# Mutations in an antibody Fv modelled against an archaeal DUF1508 family protein

Target, a DUF1508 family protein from Archaea (residues unprefixed): MEWHRRRDLEGGKELGVWLCQDETGTITEELYVESHEYRGDDFDTYTATPTGEWTHLGSFKTPKEAFAAAREHIDSTAGSLVTEP

Starting Fv (heavy chain H: and light chain L:, each numbered sequentially): VH: EVQLQESGPSLVKPSQTLSLTCSVTGDSIRSHHWSWIRKFPGNKLEYMGYISPSGNTYYHPSLKSRISITRDTSKNQYYLQLNSVTTEDTATYYCASKRLDVWGAGTTVTVSS VL: DIVLTQSPATLSVTPGDSVSLSCRASQSVDLILHWYQQKSHESPRLLIKYINQLDSGIPSRFSGSGSGTDFTLSINSVETEDFGMYFCQQNSNRLATFGGGTKLEIK

Here is the predicted structure of the unmutated complex.
């Protein structure tokens, strides 16, 4: 299992998207960190599966906390994070 | 099985507010991200925005000043409000899951005098 | 913004023909590129996700390929039920965008 980060860098705030691939290159899971424009500094971390199952991992006051939740999820799958584009 | 159904007026006058409802069955609206998409005459699709499980929203930058997406979890519904419409807002409006794998049937709204 | 350009705008074929539909992105979209079919009076239907993964229940005559900025939807031996609009869609950032569509019609 390998996790690949896909992100669109914009000034001041980060939005994280990761895709989990198995040994055959099949996408098995998506992981997201999102910021919200209209509710101050809230950040959400959540996952989705190819079968449409969504799991909200949490809402956080800082991006550091939201990304920490994302990292914890990656580690729990025993997957490797690939940091290169 | 998740099913989505749009409802609202088919005709709205310029400068008025367009209001649409999406009714969700087969799952709780609190558990997922839900989106609004529209298709213009000529088959151009535009993603308008979404509402998250926590109730937070994200909007297309071109619509940000006049769009609102809200929800009522007790009715299992979410809503689109688009202010100050013009004839360029004439389109078929769809509600859909954020991943765009489940779509409503669509409702056609004409903006005309 | 990421612009998706689909070509051709219209493709006229006879049932049984094999066809390829092109989607070109203005910048790299990574793996998050999907294909939708929309028939007259219907909502869009997801066909292919993540460039080349068929959605559940989609016939094997459909396939997807490509990388970076150039992507292709292929239909081997078009059937009469396949006529309609086809859209590519990218979701590499928070703002999803769609291609302008290709109309597949009977010759």
């Amino acid at each position: 299992m390998e996790w690949h980060r896909r992100r669109d860098l914009e000034g001041g705030k980060e939005l994280g998207v990761w895709l989990c691939q198995d040994e055959t290159g099949t996408i098995t899971e998506e992981l997201y960190v999102e910021s919200h424009e209209y509710r101050g500094d809230d950040f959400d971390t959540y996952t989705a599966t190819p079968t449409g199952e969504w799991t909200h991992l949490g809402s956080f006051k800082t991006p550091k906390e939201a990304f920490a939740a994302a990292r914890e999820h990656i580690d729990s799958t025993a997957g490797s994070l690939v940091t290169e584009p | 099985e998740v099913q989505l159904q749009e409802s609202g007026p088919s005709l709205v006058k310029p400068s008025q507010t367009l209001s649409l409802t999406c009714s969700v069955t087969g799952d709780s609206i609190r558990s997922h991200h839900w989106s609004w998409i529209r298709k213009f005459p000529g088959n151009k699709l535009e993603y308008m925005g979404y509402i998250s499980p926590s109730g937070n929203t994200y909007y297309h930058p071109s619509l940000k000043s006049r769009i609102s997406i809200t929800r009522d979890t007790s009715k299992n519904q979410y809503y689109l409000q688009l202010n100050s419409v013009t004839t360029e807002d004439t389109a078929t409006y769809y509600c859909a899951s954020k991943r765009l794998d489940v779509w409503g049937a669509g409702t056609t709204v004409t903006v005309s005098s | 913004d990421i612009v998706l350009t689909q070509s051709p705008a219209t493709l006229s074929v006879t049932p049984g023909d094999s066809v390829s539909l092109s989607c070109r992105a203005s910048q790299s979209v990574d793996l998050i590129l999907h294909w939708y079919q929309q028939k007259s009076h219907e909502s869009p239907r997801l066909l292919i996700k993540y460039i080349n993964q068929l959605d559940s229940g989609i016939p094997s005559r459909f396939s997807g390929s490509g990388s970076g900025t150039d992507f292709t939807l292929s239909i081997n031996s078009v059937e009469t039920e396949d006529f309609g609009m086809y859209f590519c869609q990218q979701n590499s950032n928070r703002l999803a965008t769609f291609g302008g569509g290709t109309k597949l019609e009977i010759k």

All structures and binding effects described here were predicted by computation, and none was measured.

## The edges of the binding site

In trial 1, H:p.Tyr59Leu/L:p.Asp30Asn/L:p.Ser92Ala was predicted to bind more weakly than the starting design, which remained the current lead. H:Tyr59 had rested against Tyr38, L:Asp30 had formed a salt bridge with Arg6, and L:Ser92 had no stable partner. The variant could not be placed reliably, but losing an aromatic ring or a complementary charge may have mattered.

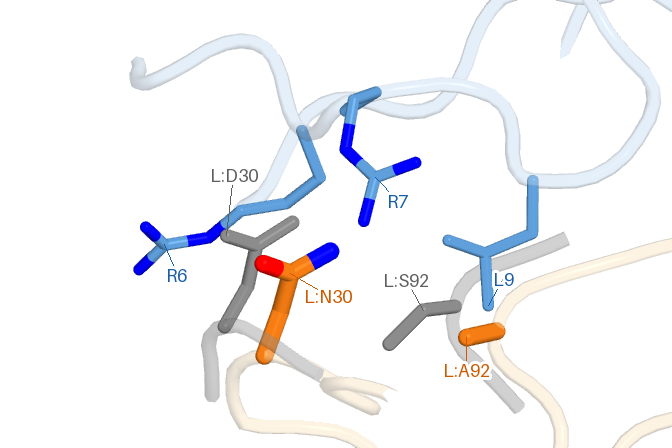
L:p.Asp30Asn and L:p.Ser92Ala near Arg6, Arg7 and Leu9, with old side chains gray, new ones orange and target residues blue. Here and below, any dashes link polar atoms that lie close in one sampled model; the text counts only contacts that most of the models share.

Trial 2, H:p.Tyr58Lys/H:p.Arg99Leu/L:p.Leu31Thr, gave a poorer predicted binder. H:Tyr58 had lain against Glu37 and L:Leu31 against Leu19, while H:Arg99 had paired with Glu30 and contacted Thr49, Pro50 and Trp54. With no dependable model of the variant, the cost could not be assigned to one site.

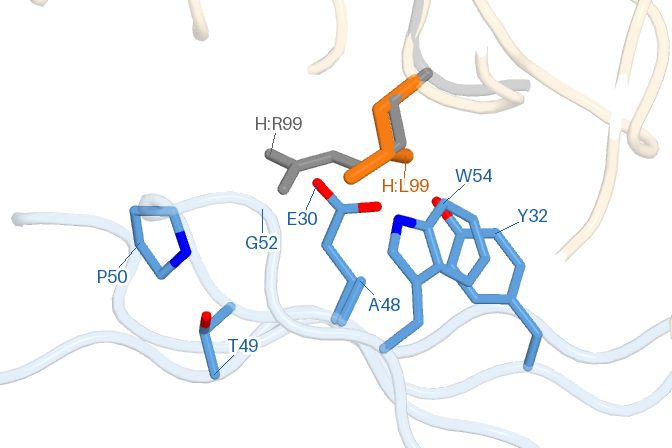
H:p.Arg99Leu near Glu30, Thr49, Pro50 and Trp54, overlaid on the earlier pose.

## CDR-H2 and the strands around Asp44

H:p.Ser31Pro/H:p.Tyr50Asn/H:p.Ser54Val left predicted binding essentially unchanged in trial 3 and was not kept. The hydrogen bonds from H:Tyr50 to Glu34 and from H:Ser54 to Asp44 disappeared, while H:Pro31, like the serine, only grazed Trp54. Those bonds may have been dispensable, or offset by a new salt bridge between H:Lys98 and Glu14.

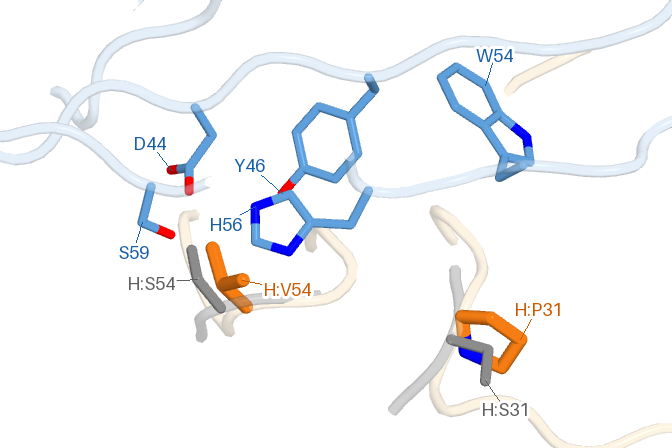
H:p.Ser54Val and H:p.Ser31Pro near Asp44, Tyr46 and Trp54.

In trial 4, H:p.Ser52Asp/H:p.Lys98Arg/L:p.Asn93Asp was predicted to bind far more tightly and became the current lead. H:Asp52 gained a hydrogen bond to Tyr46, although it sat near the like charge of Asp44. H:Arg98 kept the lysine's Glu34 salt bridge and Trp54 packing, but not its bond to Tyr46. L:Asp93, where asparagine had lacked a partner, met Gly12 and Lys13 and bonded to the Lys13 backbone, and L:Asn91 gained a backbone bond to Arg6. A closer hold on this loop plausibly helped, though no mutation was tested alone.

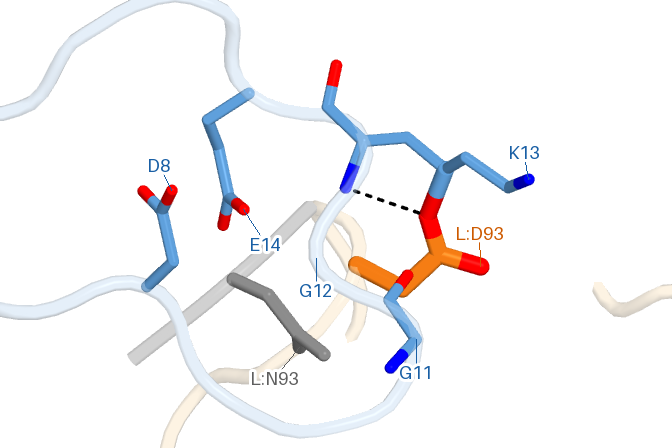
L:p.Asn93Asp beside Gly12, Lys13 and Glu14.

## The light chain and the target's N-terminal loop

By the model, trial 5, H:p.Tyr59Gly/L:p.Ser92Glu/L:p.Arg94Pro, was much less likely to bind. No credible pose emerged. Proline could not have reproduced the L:Arg94 salt bridge with Glu34 or its hydrogen bond to the Ser35 backbone. Glycine removed the ring that had met Tyr38, and L:Glu92 may have been repelled by Glu10 and Glu14.

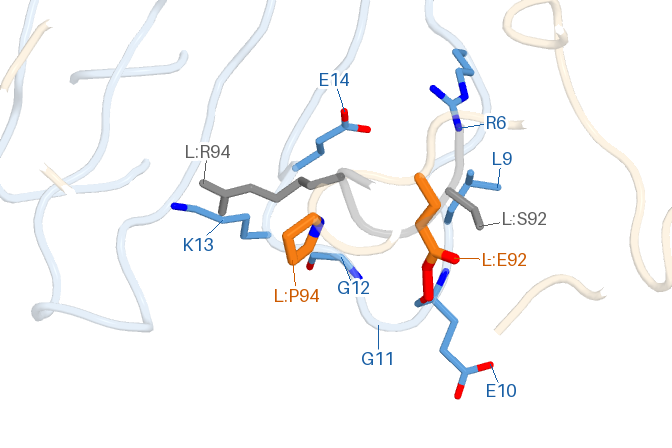
L:p.Arg94Pro and L:p.Ser92Glu near Glu10, Lys13 and Glu14.

Trial 6, H:p.Asn56Phe/L:p.Ser28Ala/L:p.Asp93Gln, was about as good a predicted binder as the current lead, which was retained. H:Phe56 traded a hydrogen bond to His36 for packing on His36 and Arg39, and L:Ala28 bonded to Arg7 through its backbone. L:Gln93 exchanged Gly12 and Lys13 for Glu14 and Val33, suggesting that this position did not require a charge.

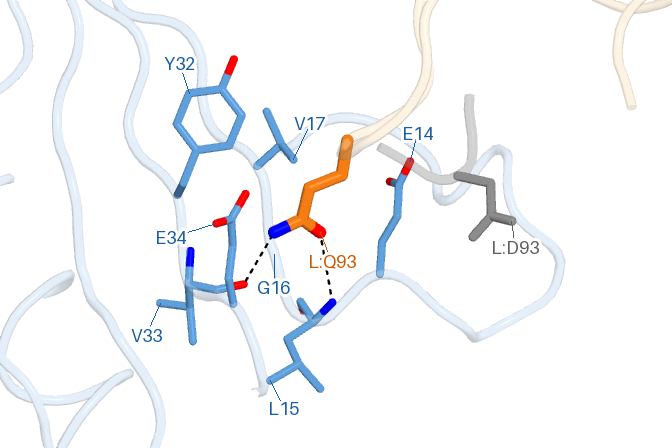
L:p.Asp93Gln near Glu14 and Val33, with the earlier binder overlaid on the new pose.

Much weaker binding was predicted for L:p.Ile32Tyr/L:p.Asn91Ser/L:p.Asp93Asn in trial 7. L:Ile32 had fitted against Arg6 and Leu19, L:Asn91 had bonded to Arg6, and L:Asp93 had reached Lys13. The variant's placement was uncertain, but tyrosine may have suited the isoleucine's site poorly, and the return to L:Asn93 undid part of trial 4.

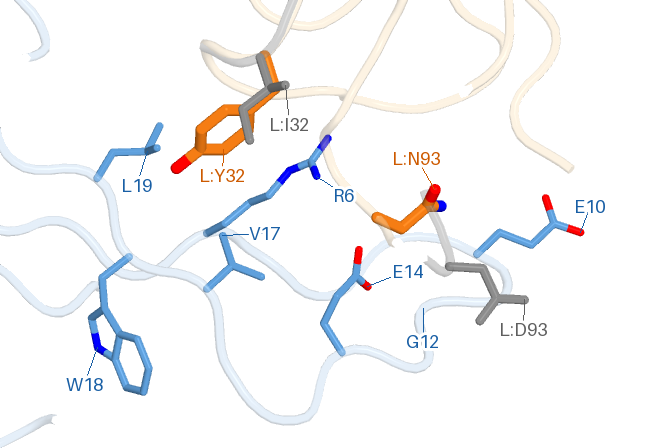
L:p.Ile32Tyr and L:p.Asp93Asn near Arg6, Gly12 and Leu19, overlaid on the earlier pose.

In trial 8, H:p.Arg98Asn/L:p.Ile32Asp/L:p.Asp93Gln was a far poorer predicted binder. It yielded no trustworthy pose. Because L:Gln93 had been tolerated in trial 6, the likelier causes were losing the H:Arg98 salt bridge with Glu34 and placing a carboxylate beside the nonpolar Leu19.

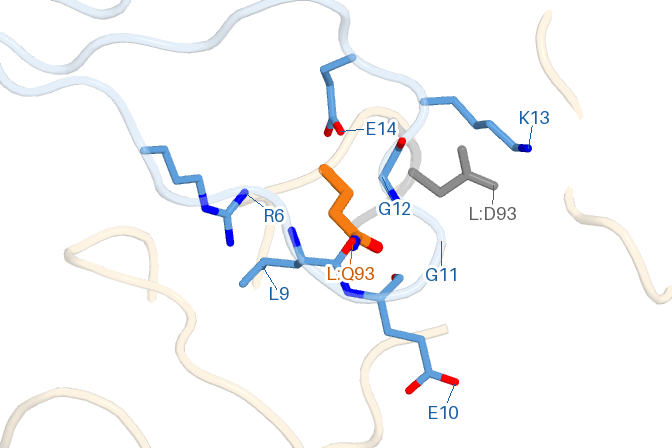
L:p.Asp93Gln near Gly12, Lys13 and Glu14, overlaid on the earlier pose.

The trial 9 variant, H:p.Thr57Arg/L:p.Tyr50Ile/L:p.Asp93Ile, was predicted to bind much more weakly. H:Thr57 had only skimmed Glu37 and Tyr38, whereas L:Tyr50 had covered Ile27 and Pro50 and hydrogen-bonded to Glu30. No binding mode was resolved, but neither isoleucine side chain could have replaced the bonds to Glu30 and the Lys13 backbone.

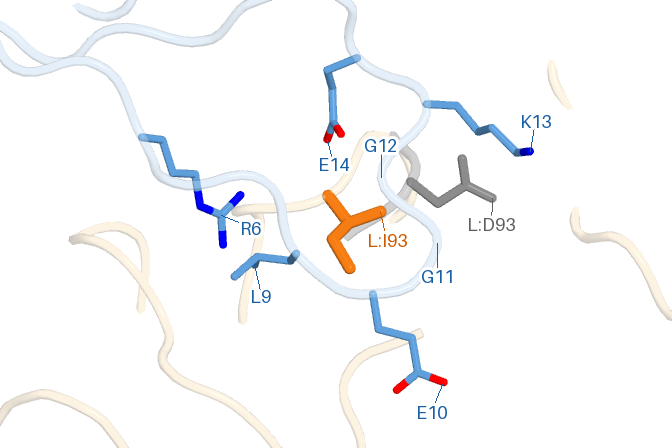
L:p.Asp93Ile near Gly12, Lys13 and Glu14, overlaid on the earlier pose.

H:p.Ser31Asn/H:p.Asp101His/L:p.Ile32Val, in trial 10, was far less likely to bind, by the model. H:Asn31 stayed marginal to Trp54, and H:His101 lost the aspartate's faint contact with Thr51 and Gly52. The shorter L:Val32 kept Arg6 but no longer reached Leu19. The pose shifted and hydrogen bonds to Tyr46, Thr49 and Lys13 were lost, so small local changes may have unsettled the wider interface.

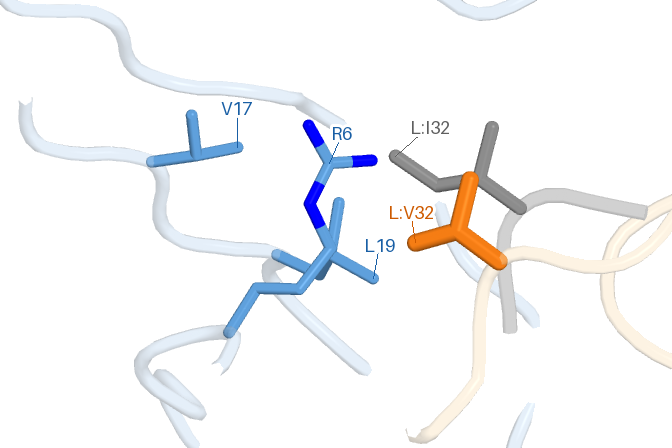
L:p.Ile32Val beside Arg6, Val17 and Leu19.

## The heavy chain around Trp54

Trial 11, H:p.His32Asn/H:p.Ser54Lys/H:p.Arg99Leu, was a better predicted binder and became the current lead. H:Asn32 hydrogen-bonded to Trp54, where histidine had merely brushed Gly52. H:Lys54 replaced a weakly engaged serine, forming salt bridges with Asp42 and Asp44 and a hydrogen bond to Ser59. H:Leu99 still packed against Trp54 but gave up Glu30, Ala48 and Thr49. The H:Asp52–Tyr46 bond and L:Arg94–Glu34 salt bridge also lapsed. Charge pairing at H:Lys54 was a plausible but unisolated source of the gain, particularly as H:Leu99 had also appeared in the poorer trial 2.

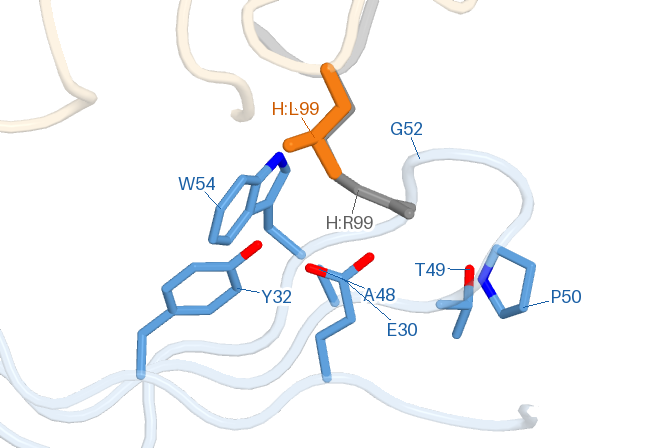
H:p.Arg99Leu near Glu30, Ala48, Thr49 and Trp54.

## The surface around Glu30 and Glu34

In trial 12, L:p.Ile32Phe/L:p.Tyr50Phe/L:p.Arg94Tyr was predicted to bind far more weakly. The model found no convincing pose. The mutations put a bulky ring at the Arg6–Leu19 site, deleted the hydroxyl that had bonded to Glu30, and removed the arginine beside Glu34 and Ser35. Any of these could have contributed.

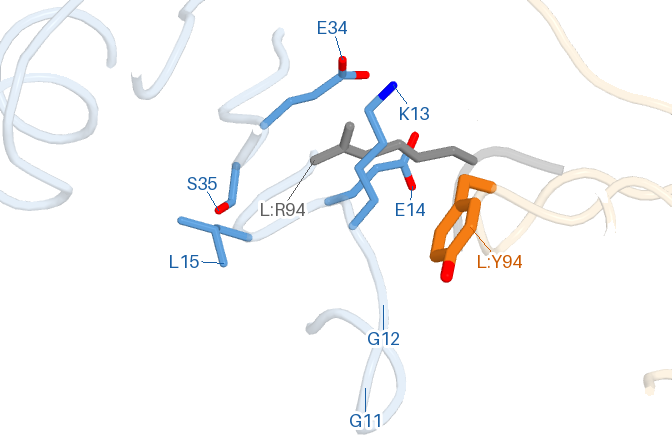
L:p.Arg94Tyr near Glu14, Glu34 and Ser35.

A much poorer predicted binder came from H:p.Asp52Gly/L:p.Asp30Ser/L:p.Tyr50Phe in trial 13. Although the variant could not be positioned with confidence, glycine should have relieved any repulsion from Asp44. That benefit may have been outweighed by a looser CDR-H2, or by losing the bonds from L:Asp30 to the Arg7 backbone and from L:Tyr50 to Glu30.

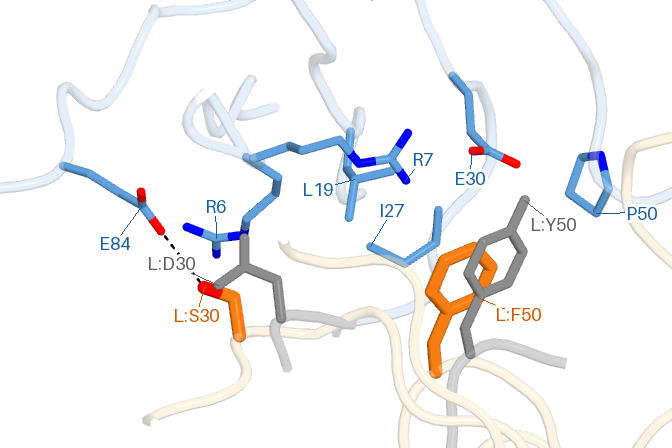
L:p.Tyr50Phe and L:p.Asp30Ser near Arg7, Ile27, Glu30 and Pro50.

For trial 14, the model made H:p.Tyr50Lys/H:p.Arg98Gln/L:p.Leu31Lys much less likely to bind. H:Tyr50 had scarcely reached Glu34, H:Arg98 had formed a salt bridge with it, and L:Leu31 had nestled against Leu19 and Ile27. No reliable pose was obtained. H:Lys50 apparently could not stand in for the arginine, or L:Lys31 was unsuited to the hydrophobic patch.

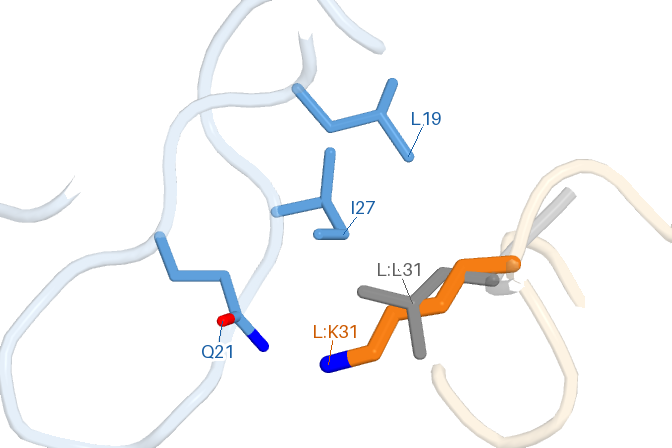
L:p.Leu31Lys beside Leu19, Gln21 and Ile27.

Trial 15, H:p.Arg98Met/H:p.Leu99Lys/L:p.Asp30Glu, was predicted to bind much more weakly. Both heavy-chain residues had packed against Trp54, and L:Asp30 had bonded to the Arg7 backbone. The variant's pose remained unresolved. Since a basic H:Arg99 had been tolerated earlier, the lost charge facing Glu34 or the longer L:Glu30 seemed likelier explanations than H:Lys99.

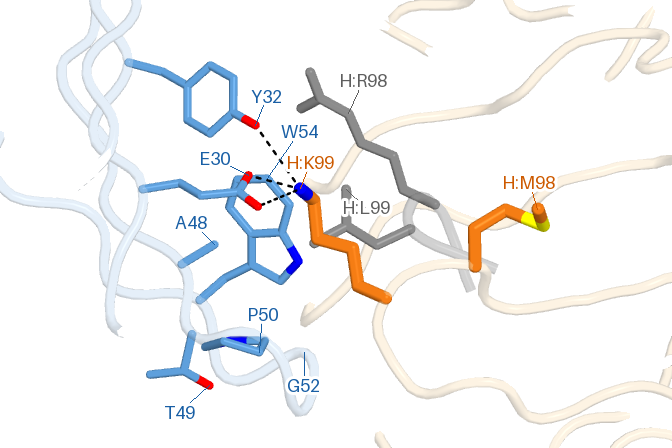
H:p.Leu99Lys and H:p.Arg98Met near Glu30, Tyr32 and Trp54.

## The final complex

The best design came from trial 11 and carried H:p.His32Asn/H:p.Ser52Asp/H:p.Ser54Lys/H:p.Lys98Arg/H:p.Arg99Leu/L:p.Asn93Asp. It was predicted to bind far more tightly than the starting design, with moderate confidence in its interface.

Final Fv: VH: EVQLQESGPSLVKPSQTLSLTCSVTGDSIRSNHWSWIRKFPGNKLEYMGYIDPKGNTYYHPSLKSRISITRDTSKNQYYLQLNSVTTEDTATYYCASRLLDVWGAGTTVTVSS VL: DIVLTQSPATLSVTPGDSVSLSCRASQSVDLILHWYQQKSHESPRLLIKYINQLDSGIPSRFSGSGSGTDFTLSINSVETEDFGMYFCQQNSDRLATFGGGTKLEIK

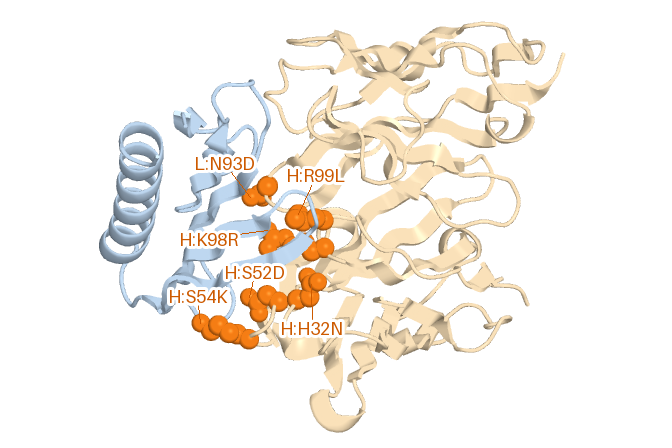
The final complex, with the target pale blue, the binder pale orange and side chains that differ from the start as orange spheres.

## What the target wants from a binder

The predictions favored basic side chains opposite the target's acids: H:Arg98 at Glu34, H:Lys54 at Asp42 and Asp44, and H:Lys64 at Glu37. Trp54 was held by packing from H:His33, H:Arg98 and H:Leu99 and a hydrogen bond from H:Asn32. On the light chain, they favored aliphatic L:Leu31 and L:Ile32 against Leu19, and L:Tyr50 with both its ring on Ile27 and Pro50 and its hydroxyl at Glu30. L:Asp30 and L:Arg94 supplied hydrogen bonds to the target's backbone.

The models argued against neutralizing H:Arg98, making L:Leu31 polar, resizing or charging L:Ile32, and replacing L:Asp30, L:Tyr50 or L:Arg94. Because mutations were always tested in groups, each of these preferences remained an inference.